Fitting a nanobody to the helical face of ParE

A tyrosine sits on one of the helices of ParE, a plasmid stabilization system protein from Flavobacteriaceae, with greasy side chains nearby and charged ones farther along the surface. Our binder, a 119-residue nanobody, starts with its second binding loop, CDR2, against that ring and its other loops, CDR1 and CDR3, on the surrounding helices. Every structure and outcome here is computed, and nothing has been measured.

The target: MSYNTVASSLANTSYLNNIEYLDLYWSEKEIVRFIKKTEAIISVLKEAPKTFKTWHVDTTIHCIEIEKQITLYYEIQENTVYLLLFFTNHQNPEKLQELLLG

The starting nanobody: EVQLVESGGGLVQPGGSLRLSCAASGFDFKYFAMSWVRQAPGKGLEWVSYIINIFDSTNYADSVKGRFTISRDNSKNTLYLQMNSLRAEDTASYYCARYLGGRRYFGVWGQGTLVTVSS

Predicted structure:
């Protein structure tokens, strides 16, 4: 079954913040590879969104590492995948729970 | 070779409309976030809008919200900016660019297209 995908405001801003952060350390080629990998992951979510593991704090939320630097958090409701957050893995883990759970 | 070519600018009266186009070539257009940026005469660059291509998400500067609409056509490798209810302060050269977030863009810019809003 094909799922719709919807990105939250936080997912949009965190994605762009991560690209901006990666630009400090990575070449254009490496950034393009990350973008293409992210698109490929979203394509997998549209077909099989339960493929990736659940987050231990709230098992209704799934997560997947992208290039080991960034983790995508998402949830599934009905036939829709809600992209919640692109979290930079070196950030304070307390910030993660605040962003996702409030 | 990456190329971005803006078009559609011109002279228009206040309250009028224009649609800008940005023809892209030399890269995989559908993967890149894209932005419109403008420069009024004697001023610095002002971010106008972005679109995140892999999500179809858009955002706008407060000064243009409700009046401007960014869109794209991946089959034509073309980015658009529909500008409605134009005001004199919208007078500027408009540029498209591949957006990296914040104030960062990949290094290739188009030559821009001039929009003049005057009665």
């Amino acid at each position: 079954m094909s799922y719709n995908t919807v990105a939250s405001s936080l997912a949009n801003t965190s994605y762009l913040n991560n690209i901006e952060y990666l630009d400090l350390y990575w070449s254009e080629k490496e950034i393009v590879r990350f973008i293409k990998k992210t698109e490929a992951i979203i394509s997998v979510l549209k077909e099989a969104p339960k493929t990736f593991k659940t987050w231990h704090v709230d098992t209704t939320i799934h997560c997947i590492e992208i290039e080991k630097q960034i983790t995508l958090y998402y949830e599934i409701q009905e036939n829709t995948v809600y992209l919640l957050l692109f979290f930079t893995n070196h950030q304070n883990p307390e910030k993660l729970q605040e962003l996702l759970l409030g | 070779e990456v190329q971005l070519v803006e078009s559609g600018g011109g002279l228009v009266q206040p309250g009028g409309s224009l649609r800008l186009s940005c023809a892209a070539s030399g890269f995989d257009f559908k993967y890149f976030a894209m932005s419109w940026v403008r420069q009024a005469p004697g001023k610095g660059l002002e971010w106008v809008s972005y679109i995140i291509n892999i999500f179809d998400s858009t955002n706008y500067a407060d000064s243009v919200k409700g009046r401007f609409t960014i869109s794209r056509d991946n089959s034509k490798n073309t980015l658009y900016l529909q500008m409605n209810s134009l005001r004199a302060e919208d007078t500027a050269s408009y540029y498209c660019a591949r957006y990296l977030g914040g104030r960062r863009y990949f290094g290739v810019w188009g030559q821009g297209t001039l929009v003049t809003v005057s009665s």

Numbering runs sequentially along each chain rather than by an antibody scheme. Substitutions are always in the binder, and each mutant is built on and compared with the best design so far, called the reference.

Hypothetically, would Y31→W, I52→H and F55→T make predicted binding worse or better? In CDR1, Y31 lies against target K36 and E39. In CDR2, I52 touches target N12, Y15 (that tyrosine) and L16, while F55 sits among target A7, Y15, I42, L83 and F86.

Result: Far worse. The mutant has no reliable placement on ParE. Putting polar groups into two largely hydrophobic spots is a plausible cause, though the substitutions cannot be judged separately.

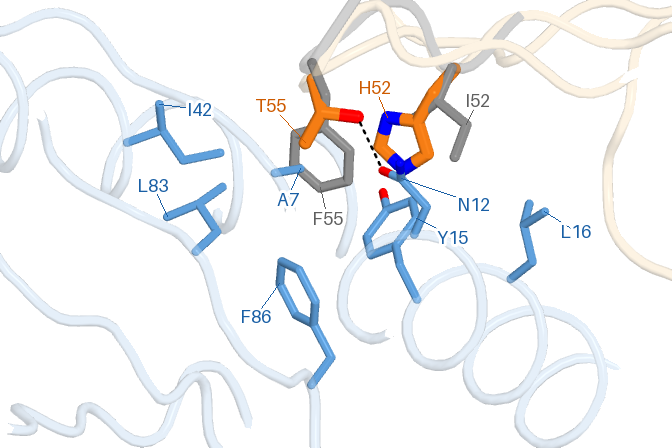
F55→T and I52→H near target Y15, L16 and F86, with old side chains gray, new ones orange and target residues blue. Here and below, any dashes link polar atoms that lie close in one sampled model; the text follows the consensus of the predictions, so the two can differ.

Would Y31→E alone be a step backward in the prediction? It puts an acid where the ring meets target K36 and E39.

Result: No, more like standing still, so the reference stays. E31 touches target I35 and forms a salt bridge with K36, but also sits near the negative E39. Attraction and repulsion may cancel.

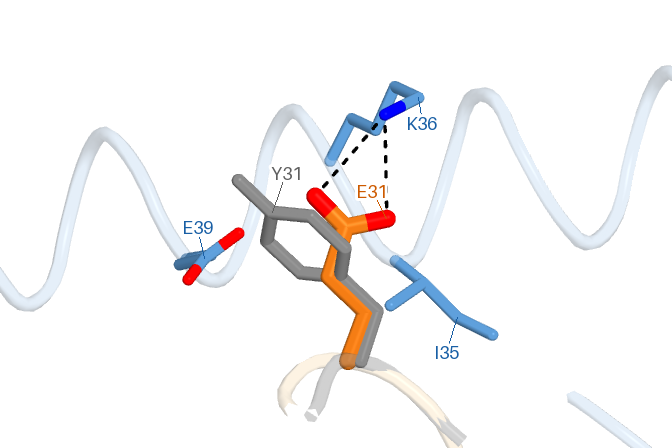
Y31→E with target I35, K36 and E39.

Are I52→E, R98→N and G101→K likely to strengthen binding? I52 rests on target N12, Y15 and L16. In CDR3, R98 pairs with target E28, and G101 grazes L16 and E20.

Result: No, predicted binding is far weaker, and the nanobody finds no convincing position. Burying an acid and removing a salt bridge could both be costly.

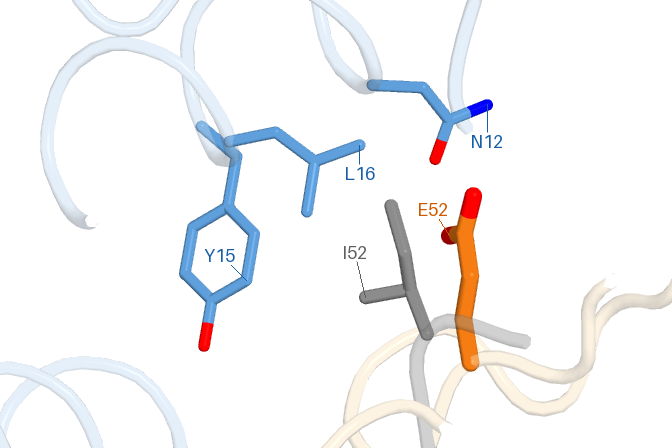
I52→E with target N12, Y15 and L16.

Does I52→S by itself make a weaker predicted binder? A small hydroxyl-bearing side chain replaces the isoleucine against target N12, Y15 and L16.

Result: Yes, much weaker. This single substitution leaves no trustworthy docked structure, suggesting that the interface depends on hydrophobic bulk here.

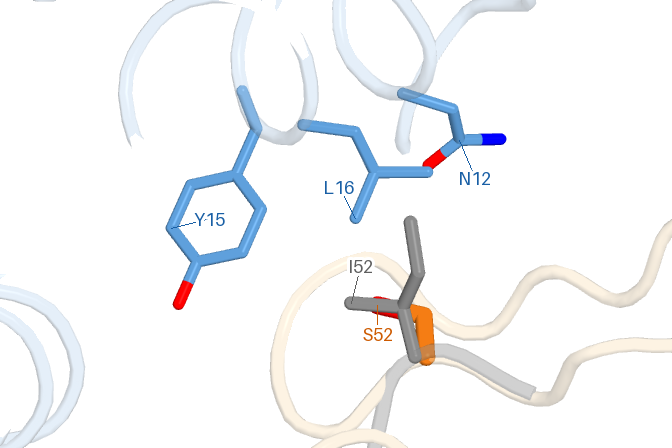
I52→S laid onto the reference's pose, with target N12, Y15 and L16.

Would I52→L, which offers those same target residues an isomer of the original, be worse or better in the model?

Result: Worse. L52 keeps the same partners, and binder N53 even gains a hydrogen bond to target Y15. The contacts do not explain the loss, but isoleucine's branching close to the backbone may simply fit better.

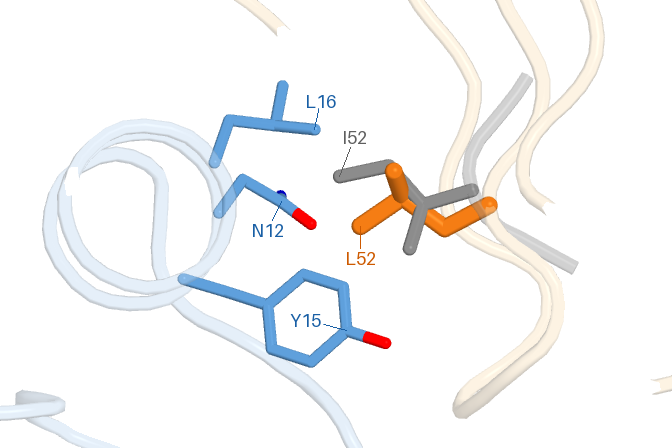
I52→L with target N12, Y15 and L16.

Would S57→R set predicted binding back? This CDR2 serine hydrogen bonds to target N12.

Result: Yes, binding is expected to worsen. R57 bonds to the backbone of target A7 and merely leans on N12, while binder I52 loses touch with N12. The long side chain seems to disturb a close local fit.

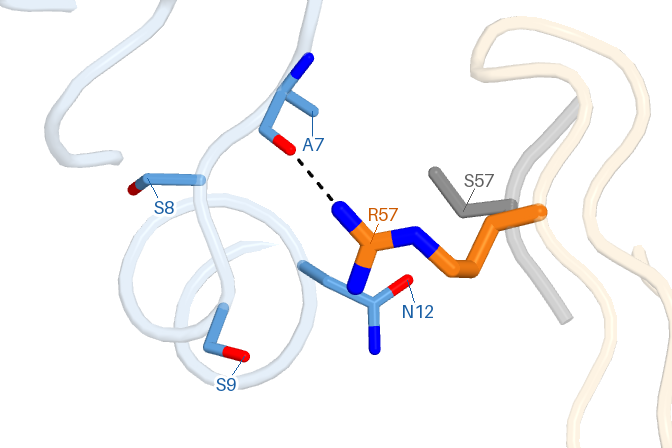
S57→R with target A7, S8, S9 and N12.

Is Y50→F likely to strengthen binding? It removes the hydroxyl from a CDR2 ring that touches target L16.

Result: Yes, predicted binding improves, and this mutant becomes the reference. F50 touches both N12 and L16 on the target. Binder Y99 and the G101 backbone pick up target E20, while binder R104 lets go of it and F55 leaves target A7. A less polar ring may settle more easily beside the leucine, though the changes reach well beyond it.

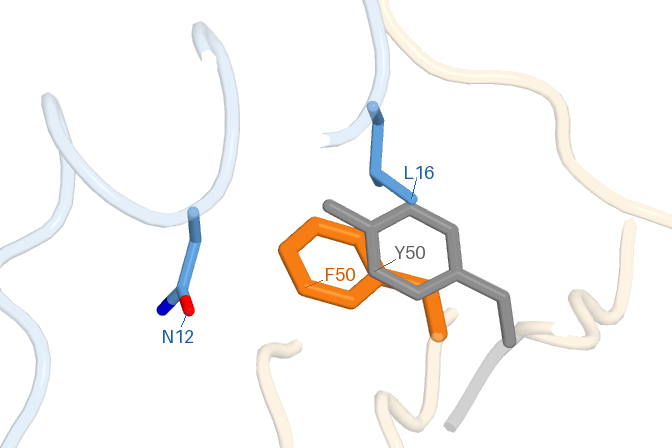
Y50→F with target N12 and L16.

Do Y31→D, I52→L and R103→G weaken the modelled binding? Y31 now lies along target V32, I35 and K36, I52 meets N12, Y15 and L16, and R103 in CDR3 has no steady partner.

Result: Yes, greatly, and the nanobody shifts on the target. D31 pairs with K36 but sits near E39, L52 misses Y15, and binder I54 loses target I35. Leucine at 52 already hurt alone, so it probably accounts for part of this.

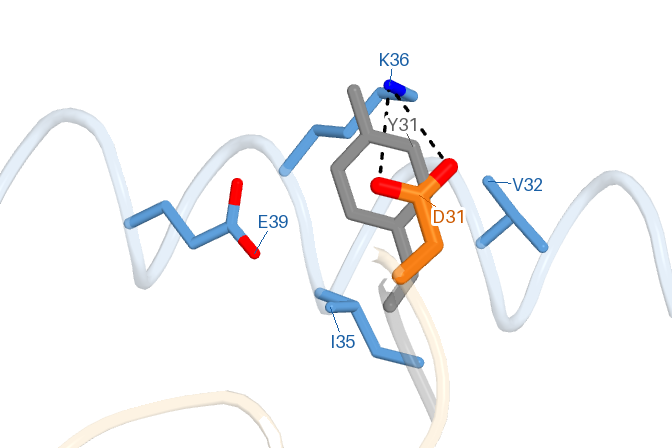
Y31→D with target V32, I35, K36 and E39.

Hypothetically, would F55→L, Y99→Q and L100→M be worse or better? F55 touches target Y15, I42, L83 and F86. In CDR3, Y99 lies across target I19, E20 and D23, and L100 makes a backbone hydrogen bond to E20.

Result: Better in the prediction, and all three carry forward. L55 sits against target A7, Y15 and F86, Q99 against L16, and M100 bonds backbone to backbone with E20 while touching D23. Binder G101 loses its bond to E20. No substitution can claim the gain alone, but position 55 evidently need not be aromatic.

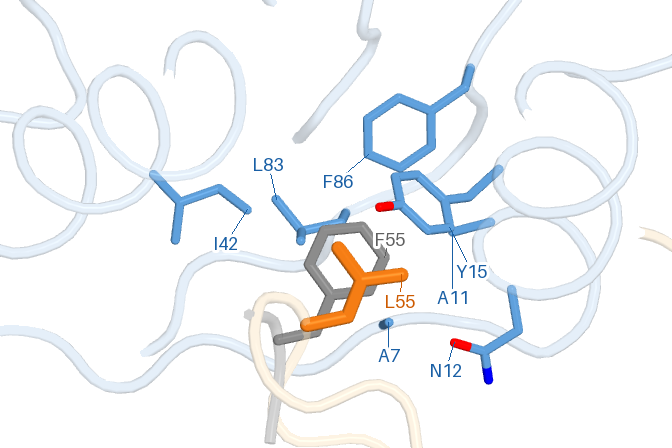
F55→L with target A7, Y15, I42, L83 and F86.

Would F32→V, L55→K and S57→Y be a step backward? F32 in CDR1 covers target E28, V32 and I35, L55 meets A7, Y15 and F86, and S57 bonds to N12.

Result: Yes, a large predicted one, with no dependable binding arrangement left. Shrinking a hydrophobic contact, charging another and crowding N12 could each contribute.

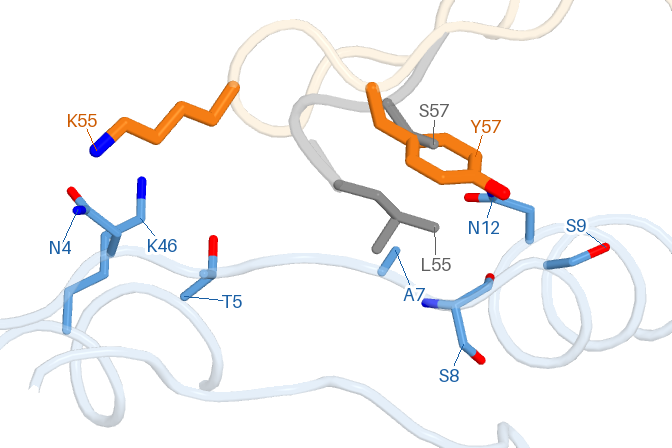
L55→K and S57→Y laid onto the reference's pose, with target A7, S8, S9 and N12.

Are F27→K, N53→Q and I54→V likely to strengthen binding? F27 in CDR1 only brushes target E28. In CDR2, N53 has no lasting contact, and I54 lies among target Y15, I35, T38 and E39.

Result: Yes, predicted binding is stronger, and this is the new reference. V54 keeps the isoleucine's partners, while K27 and Q53 hold on to nothing. Binder F32 gains target I31, although binder D28 now sits near the like-charged target E28. The loops may seat more snugly, but the contacts do not reveal which substitution helps.

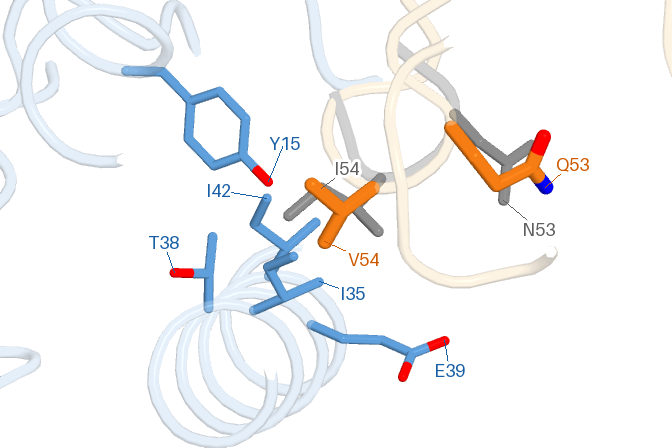
I54→V and N53→Q with target Y15, I35, T38, E39 and I42.

Do Y31→F, L55→I and Y105→W make a weaker binder in the model? Y31 touches target I35 and K36, and L55 touches A7, Y15 and F86. Y105 in CDR3 lies along target E20, D23 and L24, hydrogen bonding to D23.

Result: Yes, weaker. F31 keeps its partners, I55 adds target L83, and W105 retains the hydrogen bond but nestles less against D23. Binder I52 loses target N12. Small mismatches in shape may add up even when the chemistry is conserved.

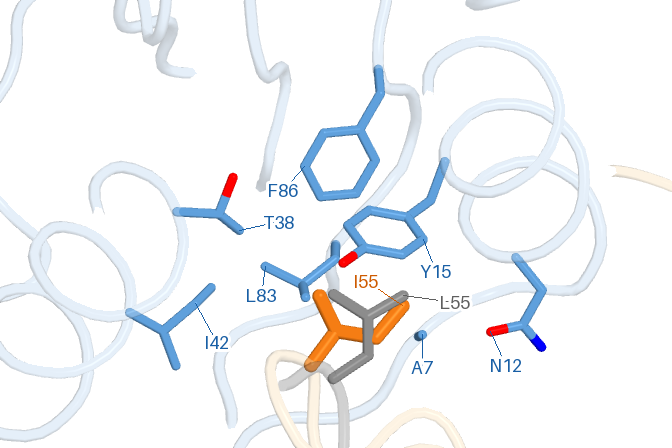
L55→I with target A7, Y15, I42, L83 and F86.

Would I52→F, a larger hydrophobic group against target N12, Y15 and L16, make predicted binding worse or better?

Result: Far worse. F52 keeps N12 and L16, but both it and binder V54 lose target Y15. The ring probably pries the loop away from the tyrosine, so being hydrophobic is not enough here.

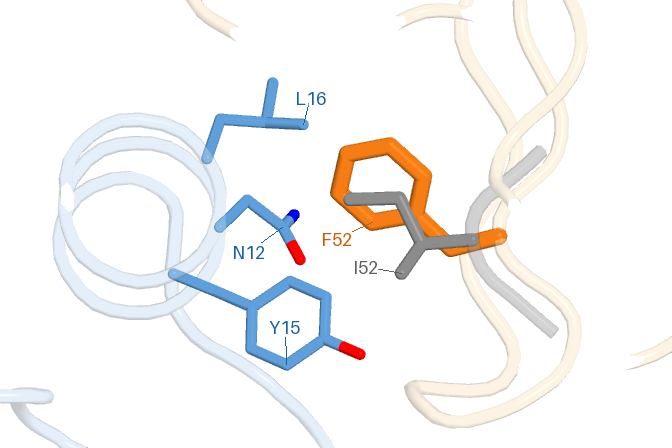
I52→F with target N12, Y15 and L16.

Would Y31→D, F50→Y and M100→L move the prediction backward? Y31 meets target I35 and K36, F50 meets N12, and M100 touches D23 and bonds to the E20 backbone.

Result: No, it stays about level, and the reference holds. D31 pairs with target K36 while sitting near E39, Y50 turns to L16, and L100 touches I19 and keeps the backbone bond. That bond needs no particular side chain, which may explain why leucine can stand in.

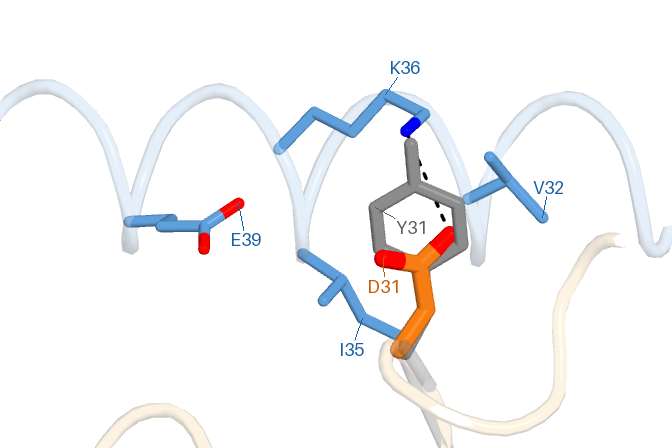
Y31→D with target V32, I35, K36 and E39.

Are D28→W, F32→D and Y105→R likely to strengthen binding? Binder D28 sits near target E28, binder F32 spans target E28, I31, V32 and I35, and Y105 contacts target E20, D23 and L24.

Result: No, predicted binding drops sharply. W28 hardly reaches target E28, and D32 just skims I35. R105 forms a salt bridge with E20 but gives up D23 and L24, and binder G102 loses its backbone bond to E20. The new ion pair apparently cannot replace the surface both rings covered.

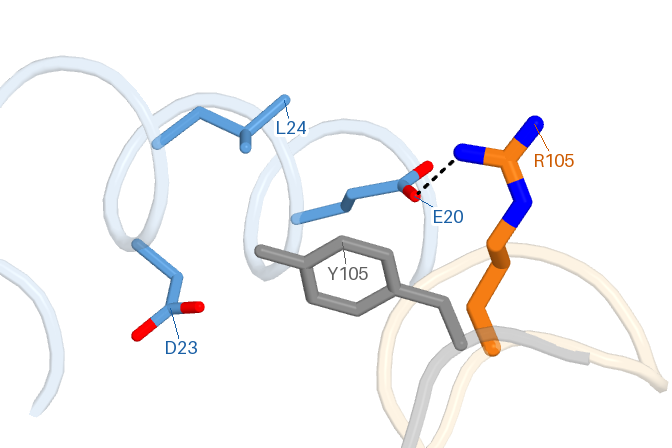
Y105→R with target E20, D23 and L24.

Do F50→L, V54→R and M100→W weaken predicted binding? F50 touches target N12, V54 touches Y15, I35, T38 and E39, and M100 engages E20 and D23.

Result: Yes, by a lot. L50 moves to target L16, and R54 pairs with E39 but leaves Y15 and T38. W100 reaches I19, D23 and I31 without the backbone bond to E20, which binder G102 and Y105 also release. The bulkier side chains may push both loops out of place.

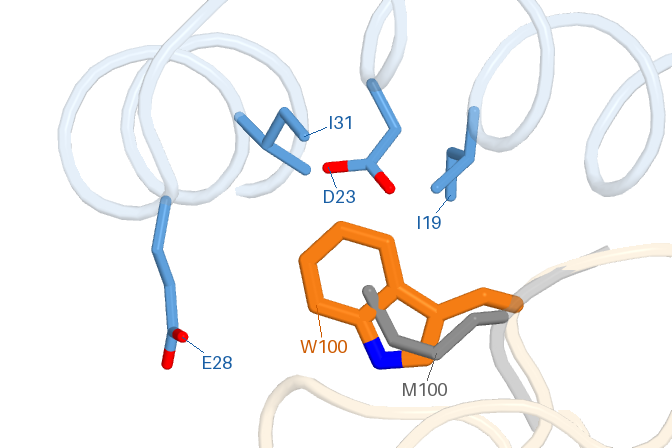
M100→W with target I19, D23, E28 and I31.

Hypothetically, would F32→Y, S57→G and G102→Y be worse or better? F32 covers target E28, I31, V32 and I35, S57 bonds to N12, and the backbone of G102 in CDR3 bonds to E20.

Result: Worse, the model says. Y32 gains a hydrogen bond to target E28 but leaves V32, G57 scarcely meets N12, and Y102 trades the E20 bond for contact with T13 and L16. The lost hydrogen bonds may outweigh the gains.

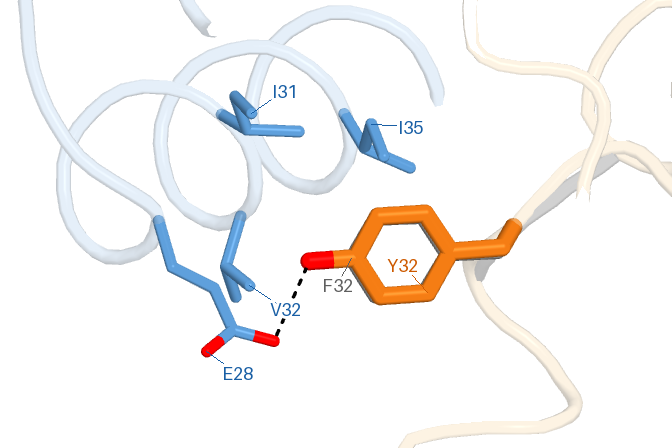
F32→Y with target E28, I31, V32 and I35.

Would K30→E, Y31→E and F50→Y be a predicted step backward? K30 in CDR1 has no steady partner, Y31 touches target I35 and K36, and F50 touches N12.

Result: No, it is much the same, and the reference stays. E30 remains free, E31 keeps the ring's partners while sitting near target E39, and Y50 meets L16. Restoring the tyrosine again brings no net cost, so phenylalanine's earlier advantage may depend on context or be offset by the accompanying substitutions.

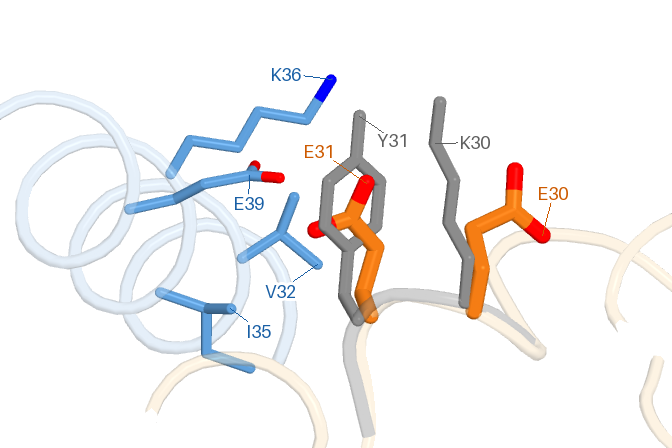
Y31→E and K30→E with target V32, I35, K36 and E39.

The best design carries F27→K, Y50→F, N53→Q, I54→V, F55→L, Y99→Q and L100→M. It has a confidently modelled interface and is predicted to bind far better than the start.

Its sequence: EVQLVESGGGLVQPGGSLRLSCAASGKDFKYFAMSWVRQAPGKGLEWVSFIIQVLDSTNYADSVKGRFTISRDNSKNTLYLQMNSLRAEDTASYYCARQMGGRRYFGVWGQGTLVTVSS

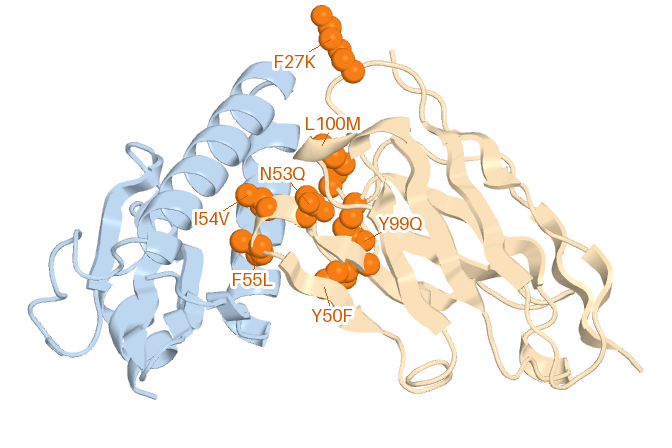
The whole final complex, with ParE pale blue, the nanobody pale orange and side chains that differ from the start as orange spheres.

For this face of ParE, the predictions favor a closely fitted hydrophobic CDR2 around target Y15. The clearest preference is isoleucine at binder position 52, where even leucine falls short. Beside it, the best design uses valine at 54, leucine at 55 toward target F86, and phenylalanine at 50, although tyrosine can serve there. A small serine at 57 supplies the hydrogen bond to target N12.

The other loops have support mostly from combined substitutions. The favored arrangement keeps binder F32 over target I31, V32 and I35, R98 paired with target E28, and Q99 against target L16. Methionine or leucine at 100 and glycine at 102 suit the backbone bonds to target E20, with Y105 bonded to target D23. Position 31 accepts tyrosine or an acid.

The predictions argue against polar or aromatic replacements at 52 and arginine at 57. Less certainly, they also disfavor polar side chains at 55, smaller ones at 32, and giving up close packing or backbone hydrogen bonds to gain a salt bridge.